Interviewer: Which surface does this antibody Fv cover?

Designer: A lysine-rich patch of helices, strands and a loop on CadC, the cadmium resistance transcriptional regulator of Listeria monocytogenes. All structures and binding effects here are computed rather than measured.

Interviewer: The target sequence is: MTVDICEITCIDEEKVKRVKTGLETVEVTTISQIFKILSDETRVKIVYALLTENELCVCDLANIVEATVAATSHHLRFLKKQGIANYRKDGKLVYYSLANERVRDRIKLILLNFEGVGV

The starting antibody is: VH: EVQLVQSGAEVKKPGESLKISCKGSGYDFTDYSIGWVRQMPGKGLEWMGDIDPFDDETTYSEKFKVQVTISADKSISTAYLQWSSLKASDTAMYYCAREIDYDSGDYIEALAYWGQGTLVTVSS VL: DIVMTQTPLSLSVTPGQPASISCRSSQSLLYSNGNTYLHWYLQKPGQSPQLLIYKVSNRASGVPDRFSGSGSGTDFTLKISRVEAEDVGVYYCSQDLKSPVTFGQGTKVEIK

Predicted complex (target, then binder):
Amino acid sequence: MTVDICEITCIDEEKVKRVKTGLETVEVTTISQIFKILSDETRVKIVYALLTENELCVCDLANIVEATVAATSHHLRFLKKQGIANYRKDGKLVYYSLANERVRDRIKLILLNFEGVGV
Amino acid sequence: EVQLVQSGAEVKKPGESLKISCKGSGYDFTDYSIGWVRQMPGKGLEWMGDIDPFDDETTYSEKFKVQVTISADKSISTAYLQWSSLKASDTAMYYCAREIDYDSGDYIEALAYWGQGTLVTVSS
Amino acid sequence: DIVMTQTPLSLSVTPGQPASISCRSSQSLLYSNGNTYLHWYLQKPGQSPQLLIYKVSNRASGVPDRFSGSGSGTDFTLKISRVEAEDVGVYYCSQDLKSPVTFGQGTKVEIK
């Protein structure tokens, strides 16, 4: 039910309109998704590793993040479901990478911004 | 719990088409490949091929590559095995199976979960 | 294709006695990652196959510890330390190192 929001509480219609118009250009869902992904330290390490090397096998990722292969696999499947990672098979090895250049650029931008915070 | 439920037994004549199904439940269907295994009456197990429901990548044994089509519909968590023209020699039990849970980081076709089988009988 | 050869093809065992089944592959099942891609299945009468052992020696979930696997390269063994009535059926080895996945001919285990 949205019927009463503007009718009762809309004091400054021009401010409301201006902000609503601005929201149309903000990728709210994408922003929320990225922070959900980065809310876990292990996933931050995984994403950093996949930025640094174009692709990594699950065993090497587990060694990098210092976690079990099972736990690392769980995080990687979560990233795959979120559209952040993809995998390929090469013989018996499974390699993960960031899903595409758009995902890669967004993650890279976020990590660079946190490097500058508090400097 | 992980379950694979197959379509019921089929009695067919030579030359007819057939599509049998395998529905997976208790897990995310796109996370694991589904394989198909044939067992002719009184014989051993033969791997026919598999499908990765994530990207529909299929692999076939050369013996079966032109005889059957493996497919999946991930919207209903179902894999399929299909013949365009059955032969009497296709009389067999057909199993679908899912690979073991990943816990070692390598790709393994150790088939940990099996359907109940679909008996296909092809006779005049 | 990698050929899997089982011996014996048939085995009669007194309950409580050990049983041993051999599987030989036509080429090494060792991969460069150090793993060996050899698996064991049991098909009980009238049932679907069930995974017993994967990658030579790892027991699948719910498999009793009387089942053990060993071997390397091309020669592998499944052992049952004390055969029980529920262990009757046909045992298969398989490999997935190379496509196509292949199975041995099966070893039928019966109780005397």

How do they meet?

Designer: H: and L: mark the heavy and light chains, target residues have no prefix, and numbering is sequential along each chain. H:Asp28, H:Asp31, H:Asp52 and L:Asp96 form salt bridges with Lys81, Lys80, Lys89 and Lys92, respectively. H:Phe54 rests against Lys80, and H:Tyr107 against Lys89 and Lys92.

Interviewer: The first candidate has glutamate in place of H:Ser33, lysine in place of H:Asp55 and valine in place of L:Leu97. Is it a poorer binder?

Designer: No, it is predicted to bind better, and all three edits carry forward. H:Glu33 forms a salt bridge with Lys89, which serine only grazes, while H:Asp52 loses its own. Unlike the aspartate, H:Lys55 lies against Tyr87 and hydrogen-bonds to its backbone, and H:Phe54 now reaches Tyr87 too. L:Val97, like leucine, hardly meets Lys92. The longer heavy-chain side chains may help, but no edit is isolated.

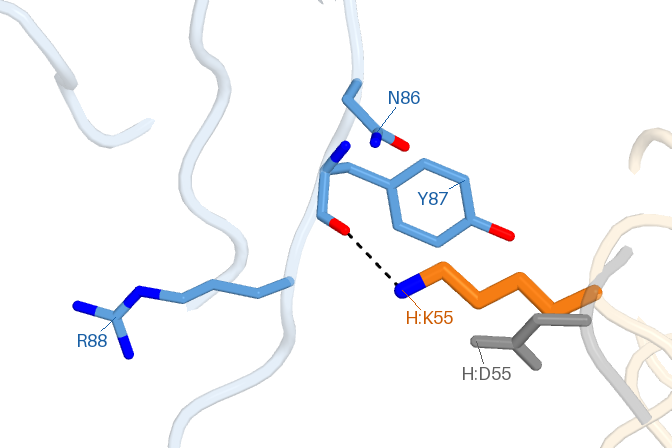
Lysine in place of H:Asp55 near Asn86, Tyr87 and Arg88, with the old side chain gray, the new orange and the target blue. Dashes in these pictures mark polar contacts in a single prediction; the description keeps to bonds found in a majority of the models.

Interviewer: Does affinity improve with aspartate in place of H:Tyr32, histidine in place of H:Asp52 and tyrosine in place of H:Asp106?

Designer: No, predicted affinity falls far below the best design so far. H:Tyr32 and H:Asp106 make only glancing contacts, whereas H:Asp52 hydrogen-bonds to Tyr87. Losing that bond may matter, but the candidate has no reliable structure to show it.

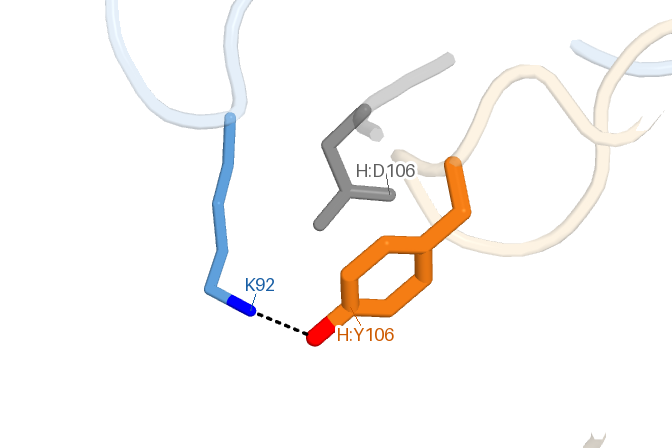
Tyrosine in place of H:Asp106, shown with Lys92.

Interviewer: Are glutamate in place of H:Phe54, methionine in place of H:Gly105 and tyrosine in place of L:Asp96 likely to harm binding?

Designer: Yes, the predicted harm is large. The edits remove a ring lying against Lys80 and Tyr87, an acid paired with Lys92 and a flexible glycine. The new binding arrangement is too uncertain to assign blame.

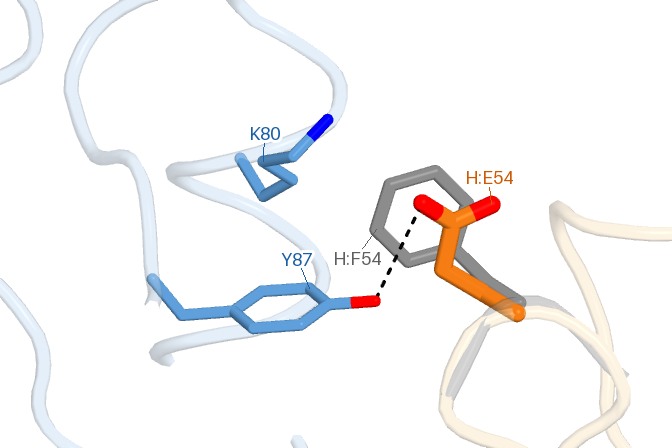
Glutamate in place of H:Phe54, with Lys80 and Tyr87, the old binder overlaid on the new pose.

Interviewer: Does glutamate in place of H:Phe54 alone tend to improve or spoil binding?

Designer: It tends to spoil predicted binding. Glutamate keeps contact with Lys80 and adds a salt bridge there, but loses Tyr87. The ring's packing seems worth more than another charge pair.

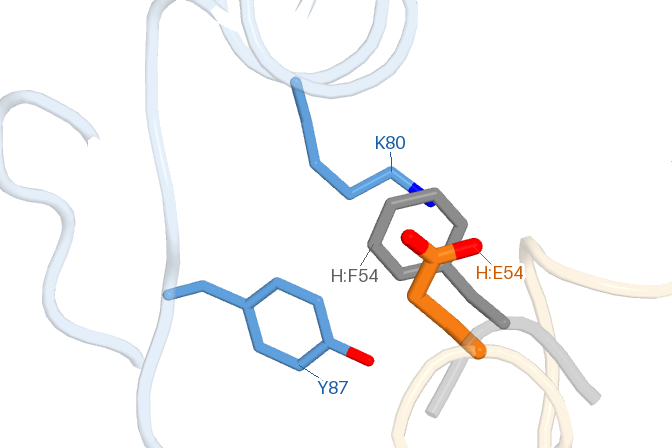
Glutamate in place of H:Phe54, beside Lys80 and Tyr87.

Interviewer: Explain whether affinity is gained or lost with aspartate in place of H:Tyr102 and glutamate in place of H:Asp106.

Designer: Neither; modelled affinity is about conserved. H:Asp102 gives up faint contacts with Ser73 and Arg77, and H:Glu106 still only skims Lys92 and Val94. New salt bridges from H:Asp52 to Lys89 and H:Asp103 to Arg77 bring no net benefit.

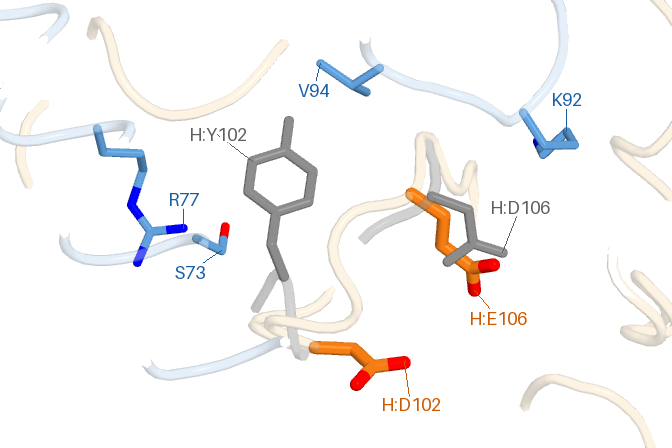
Aspartate in place of H:Tyr102 and glutamate in place of H:Asp106, with Ser73, Arg77, Lys92 and Val94.

Interviewer: Does aspartate in place of H:Tyr102 with glutamine in place of H:Glu109 make a poorer binder?

Designer: No, a better one by prediction, and both edits stay. H:Asp102 has no lasting contact, and H:Gln109, like glutamate, just brushes Lys92. However, H:Asp52 regains its bridge to Lys89, and H:Asp101 pairs with Arg77. The effect may be indirect, though similar bridges do not lift the previous candidate.

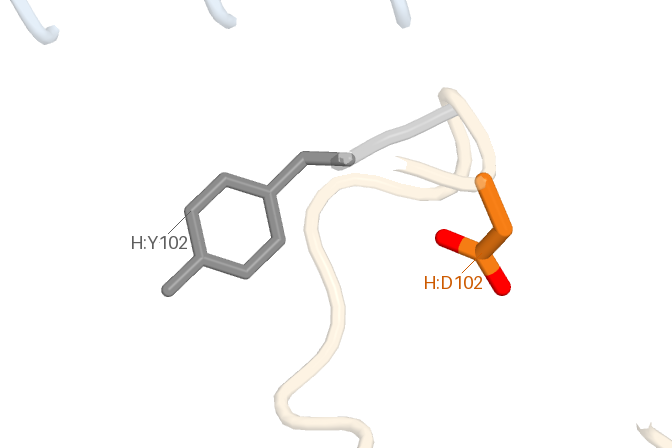
Aspartate in place of H:Tyr102, the old binder overlaid on the new pose, with no target residue close enough to draw.

Interviewer: Tell me whether tyrosine in place of H:Asp106 and tryptophan in place of H:Tyr107 improve affinity.

Designer: No, computed affinity is steady. H:Tyr106 turns marginal contacts into packing against Cys59, Lys92 and Leu93, and H:Trp107 preserves tyrosine's contacts. The two bridges just gained disappear, perhaps cancelling the benefit.

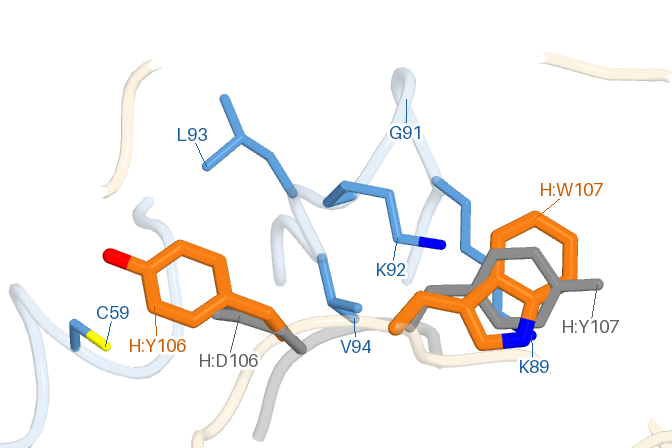
Tyrosine in place of H:Asp106 and tryptophan in place of H:Tyr107, with Cys59, Lys89, Lys92 and Leu93.

Interviewer: Is aspartate in place of H:Glu33 likely to be harmful?

Designer: No, it is predicted to be neutral. The shorter acid still pairs with Lys89, so either length appears to serve.

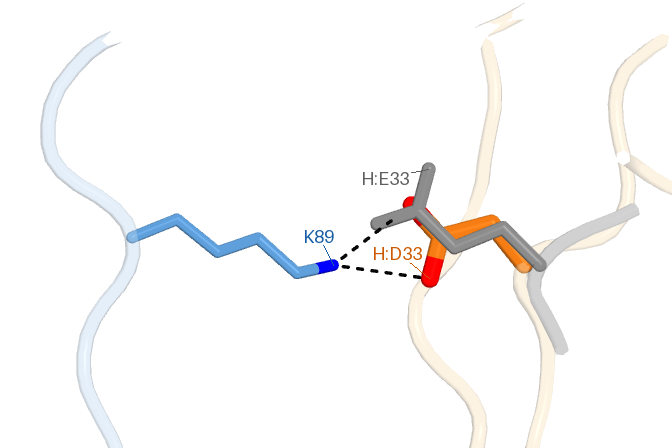
Aspartate in place of H:Glu33, beside Lys89.

Interviewer: Does methionine in place of H:Asp103 improve or spoil binding?

Designer: It slightly improves predicted binding and joins the best design so far. Both residues sit against Ala70, but a nonpolar side chain plausibly suits alanine's methyl group better than a charged one.

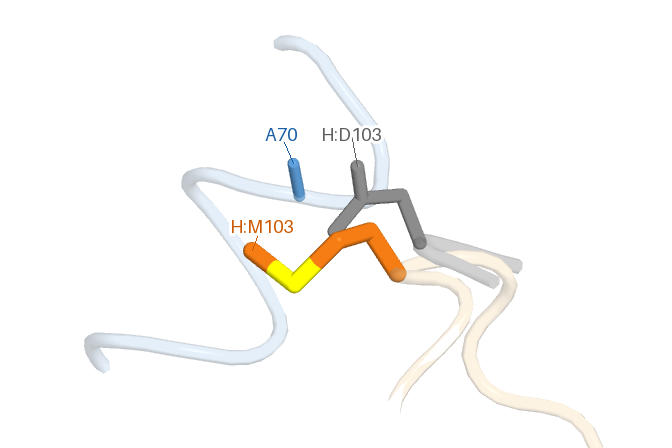
Methionine in place of H:Asp103, beside Ala70.

Interviewer: Does the candidate with valine in place of H:Asp52 gain or lose affinity?

Designer: It loses a great deal of predicted affinity. Aspartate hydrogen-bonds to Tyr87 and pairs with Lys89. Valine can do neither, and H:Lys55 also stops packing against Tyr87. This polar network appears central.

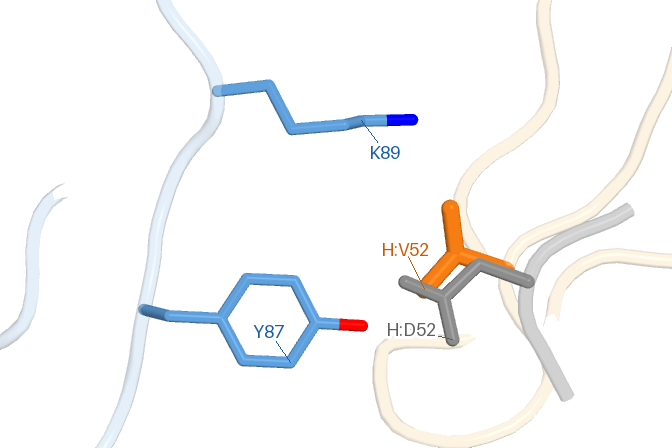
Valine in place of H:Asp52, with Tyr87 and Lys89.

Interviewer: Does isoleucine in place of L:Asn33 make a poorer binder?

Designer: No, an equivalent one in the predictions. Isoleucine settles against Leu93, which asparagine scarcely reaches, but L:Tyr31 loses its hydrogen bond to the Asp90 backbone, possibly an even trade.

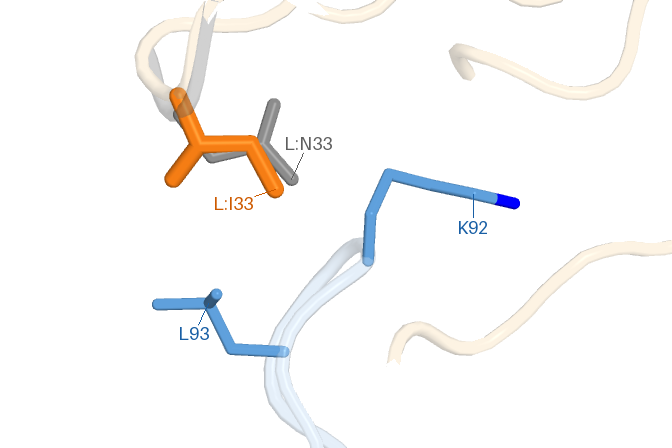
Isoleucine in place of L:Asn33, with Lys92 and Leu93.

Interviewer: Do aspartate in place of H:Glu33 and serine in place of H:Asp102 improve affinity?

Designer: No, expected affinity holds steady. The Lys89 bridge survives, and H:Ser102 engages the target no more than aspartate does. H:Met103 loses its packing against Ala70 without evident cost.

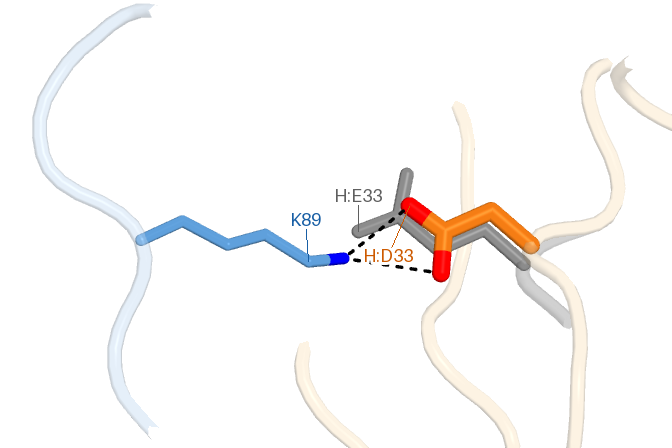
Aspartate in place of H:Glu33, shown with Lys89.

Interviewer: Are glutamate in place of H:Thr30, glutamate in place of H:Phe54 and aspartate in place of H:Tyr107 likely to be harmful?

Designer: Yes, they are predicted to weaken binding. H:Glu54 pairs with Lys80 and H:Asp107 with Lys89, but H:Asp31 and H:Asp52 lose their bridges to those lysines. H:Thr30's backbone hydrogen bond to Lys80 goes too, as do the Tyr87 contacts of H:Phe54 and H:Asp52. The new acids may merely compete with existing ones.

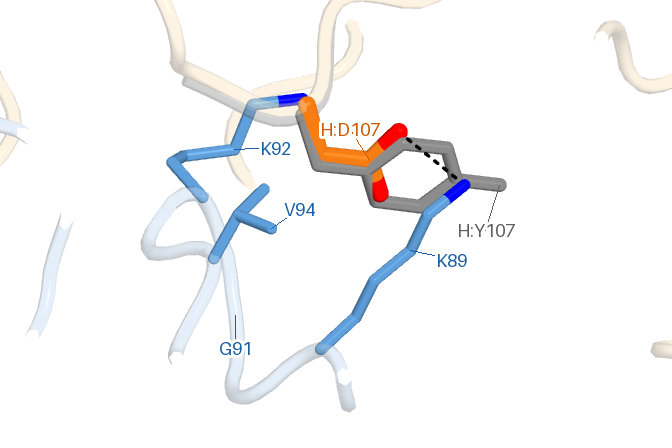
Aspartate in place of H:Tyr107, with Lys89, Gly91, Lys92 and Val94.

Interviewer: Do glutamate in place of H:Tyr107 and histidine in place of L:Tyr31 tend to improve or spoil binding?

Designer: They tend to spoil modelled binding. H:Glu107 keeps tyrosine's contacts and adds a bridge to Lys89, while L:His31 retains Lys92 but loses Gly91 and the Asp90 backbone bond. Those losses may be responsible, though neither edit is isolated.

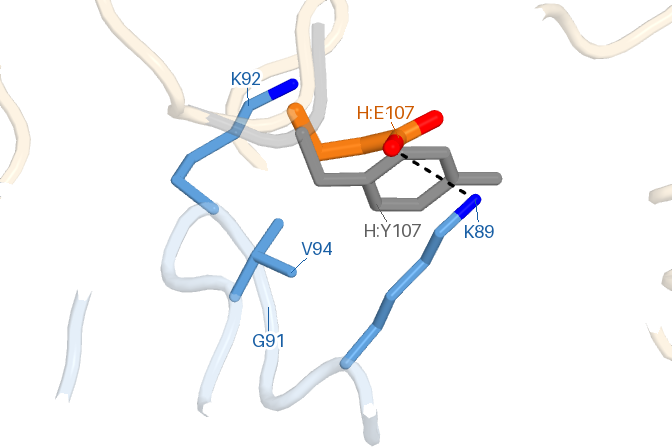
Glutamate in place of H:Tyr107, with Lys89, Gly91, Lys92 and Val94.

Interviewer: Explain whether tryptophan in place of L:Tyr31 gains or loses affinity.

Designer: It loses a little predicted affinity. Tryptophan still covers Gly91 and Lys92 and adds Leu93, but the Asp90 backbone bond disappears, probably for want of tyrosine's hydroxyl.

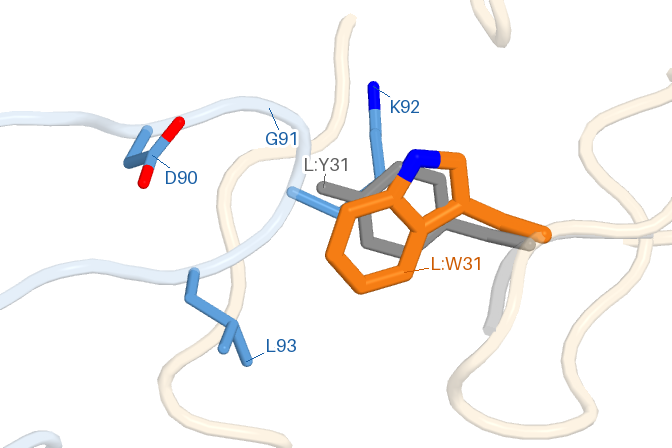
Tryptophan in place of L:Tyr31, with Asp90, Gly91, Lys92 and Leu93.

Interviewer: Which candidate ranks highest overall?

Designer: The one carrying H:Glu33, H:Lys55, H:Asp102, H:Met103, H:Gln109 and L:Val97: VH: EVQLVQSGAEVKKPGESLKISCKGSGYDFTDYEIGWVRQMPGKGLEWMGDIDPFKDETTYSEKFKVQVTISADKSISTAYLQWSSLKASDTAMYYCAREIDDMSGDYIQALAYWGQGTLVTVSS VL: DIVMTQTPLSLSVTPGQPASISCRSSQSLLYSNGNTYLHWYLQKPGQSPQLLIYKVSNRASGVPDRFSGSGSGTDFTLKISRVEAEDVGVYYCSQDVKSPVTFGQGTKVEIK

It is predicted to bind far better than the start, with moderate confidence in the modelled interface.

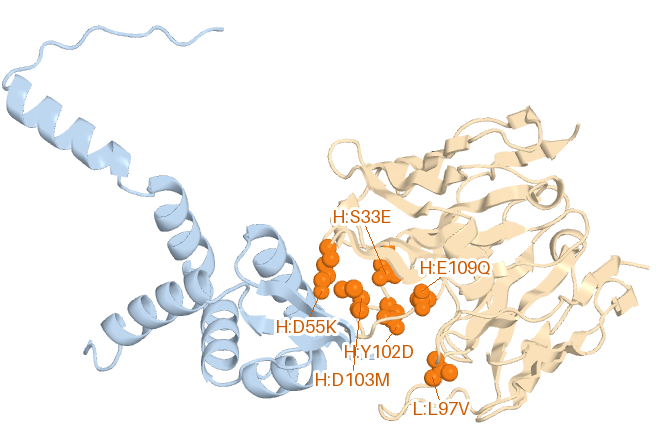
The final complex, with the target pale blue, the binder pale orange and side chains that differ from the start as orange spheres.

Interviewer: What does this target want from a binder?

Designer: The predictions favor well-placed acids: H:Asp52 and either acid at H:33 facing Lys89, with aspartates meeting Arg77, Lys80, Lys81 and Lys92. They favor H:Phe54 against Lys80 and Tyr87, L:Tyr31 bonded to the Asp90 backbone and, modestly, nonpolar H:Met103 beside Ala70. Position H:107 keeps its backbone bond to Lys92 with various side chains, though both candidates with an acid there rank lower. Avoid stripping the polar contacts of H:Asp52 or trading aromatic packing for extra negative charge, however basic the surface looks.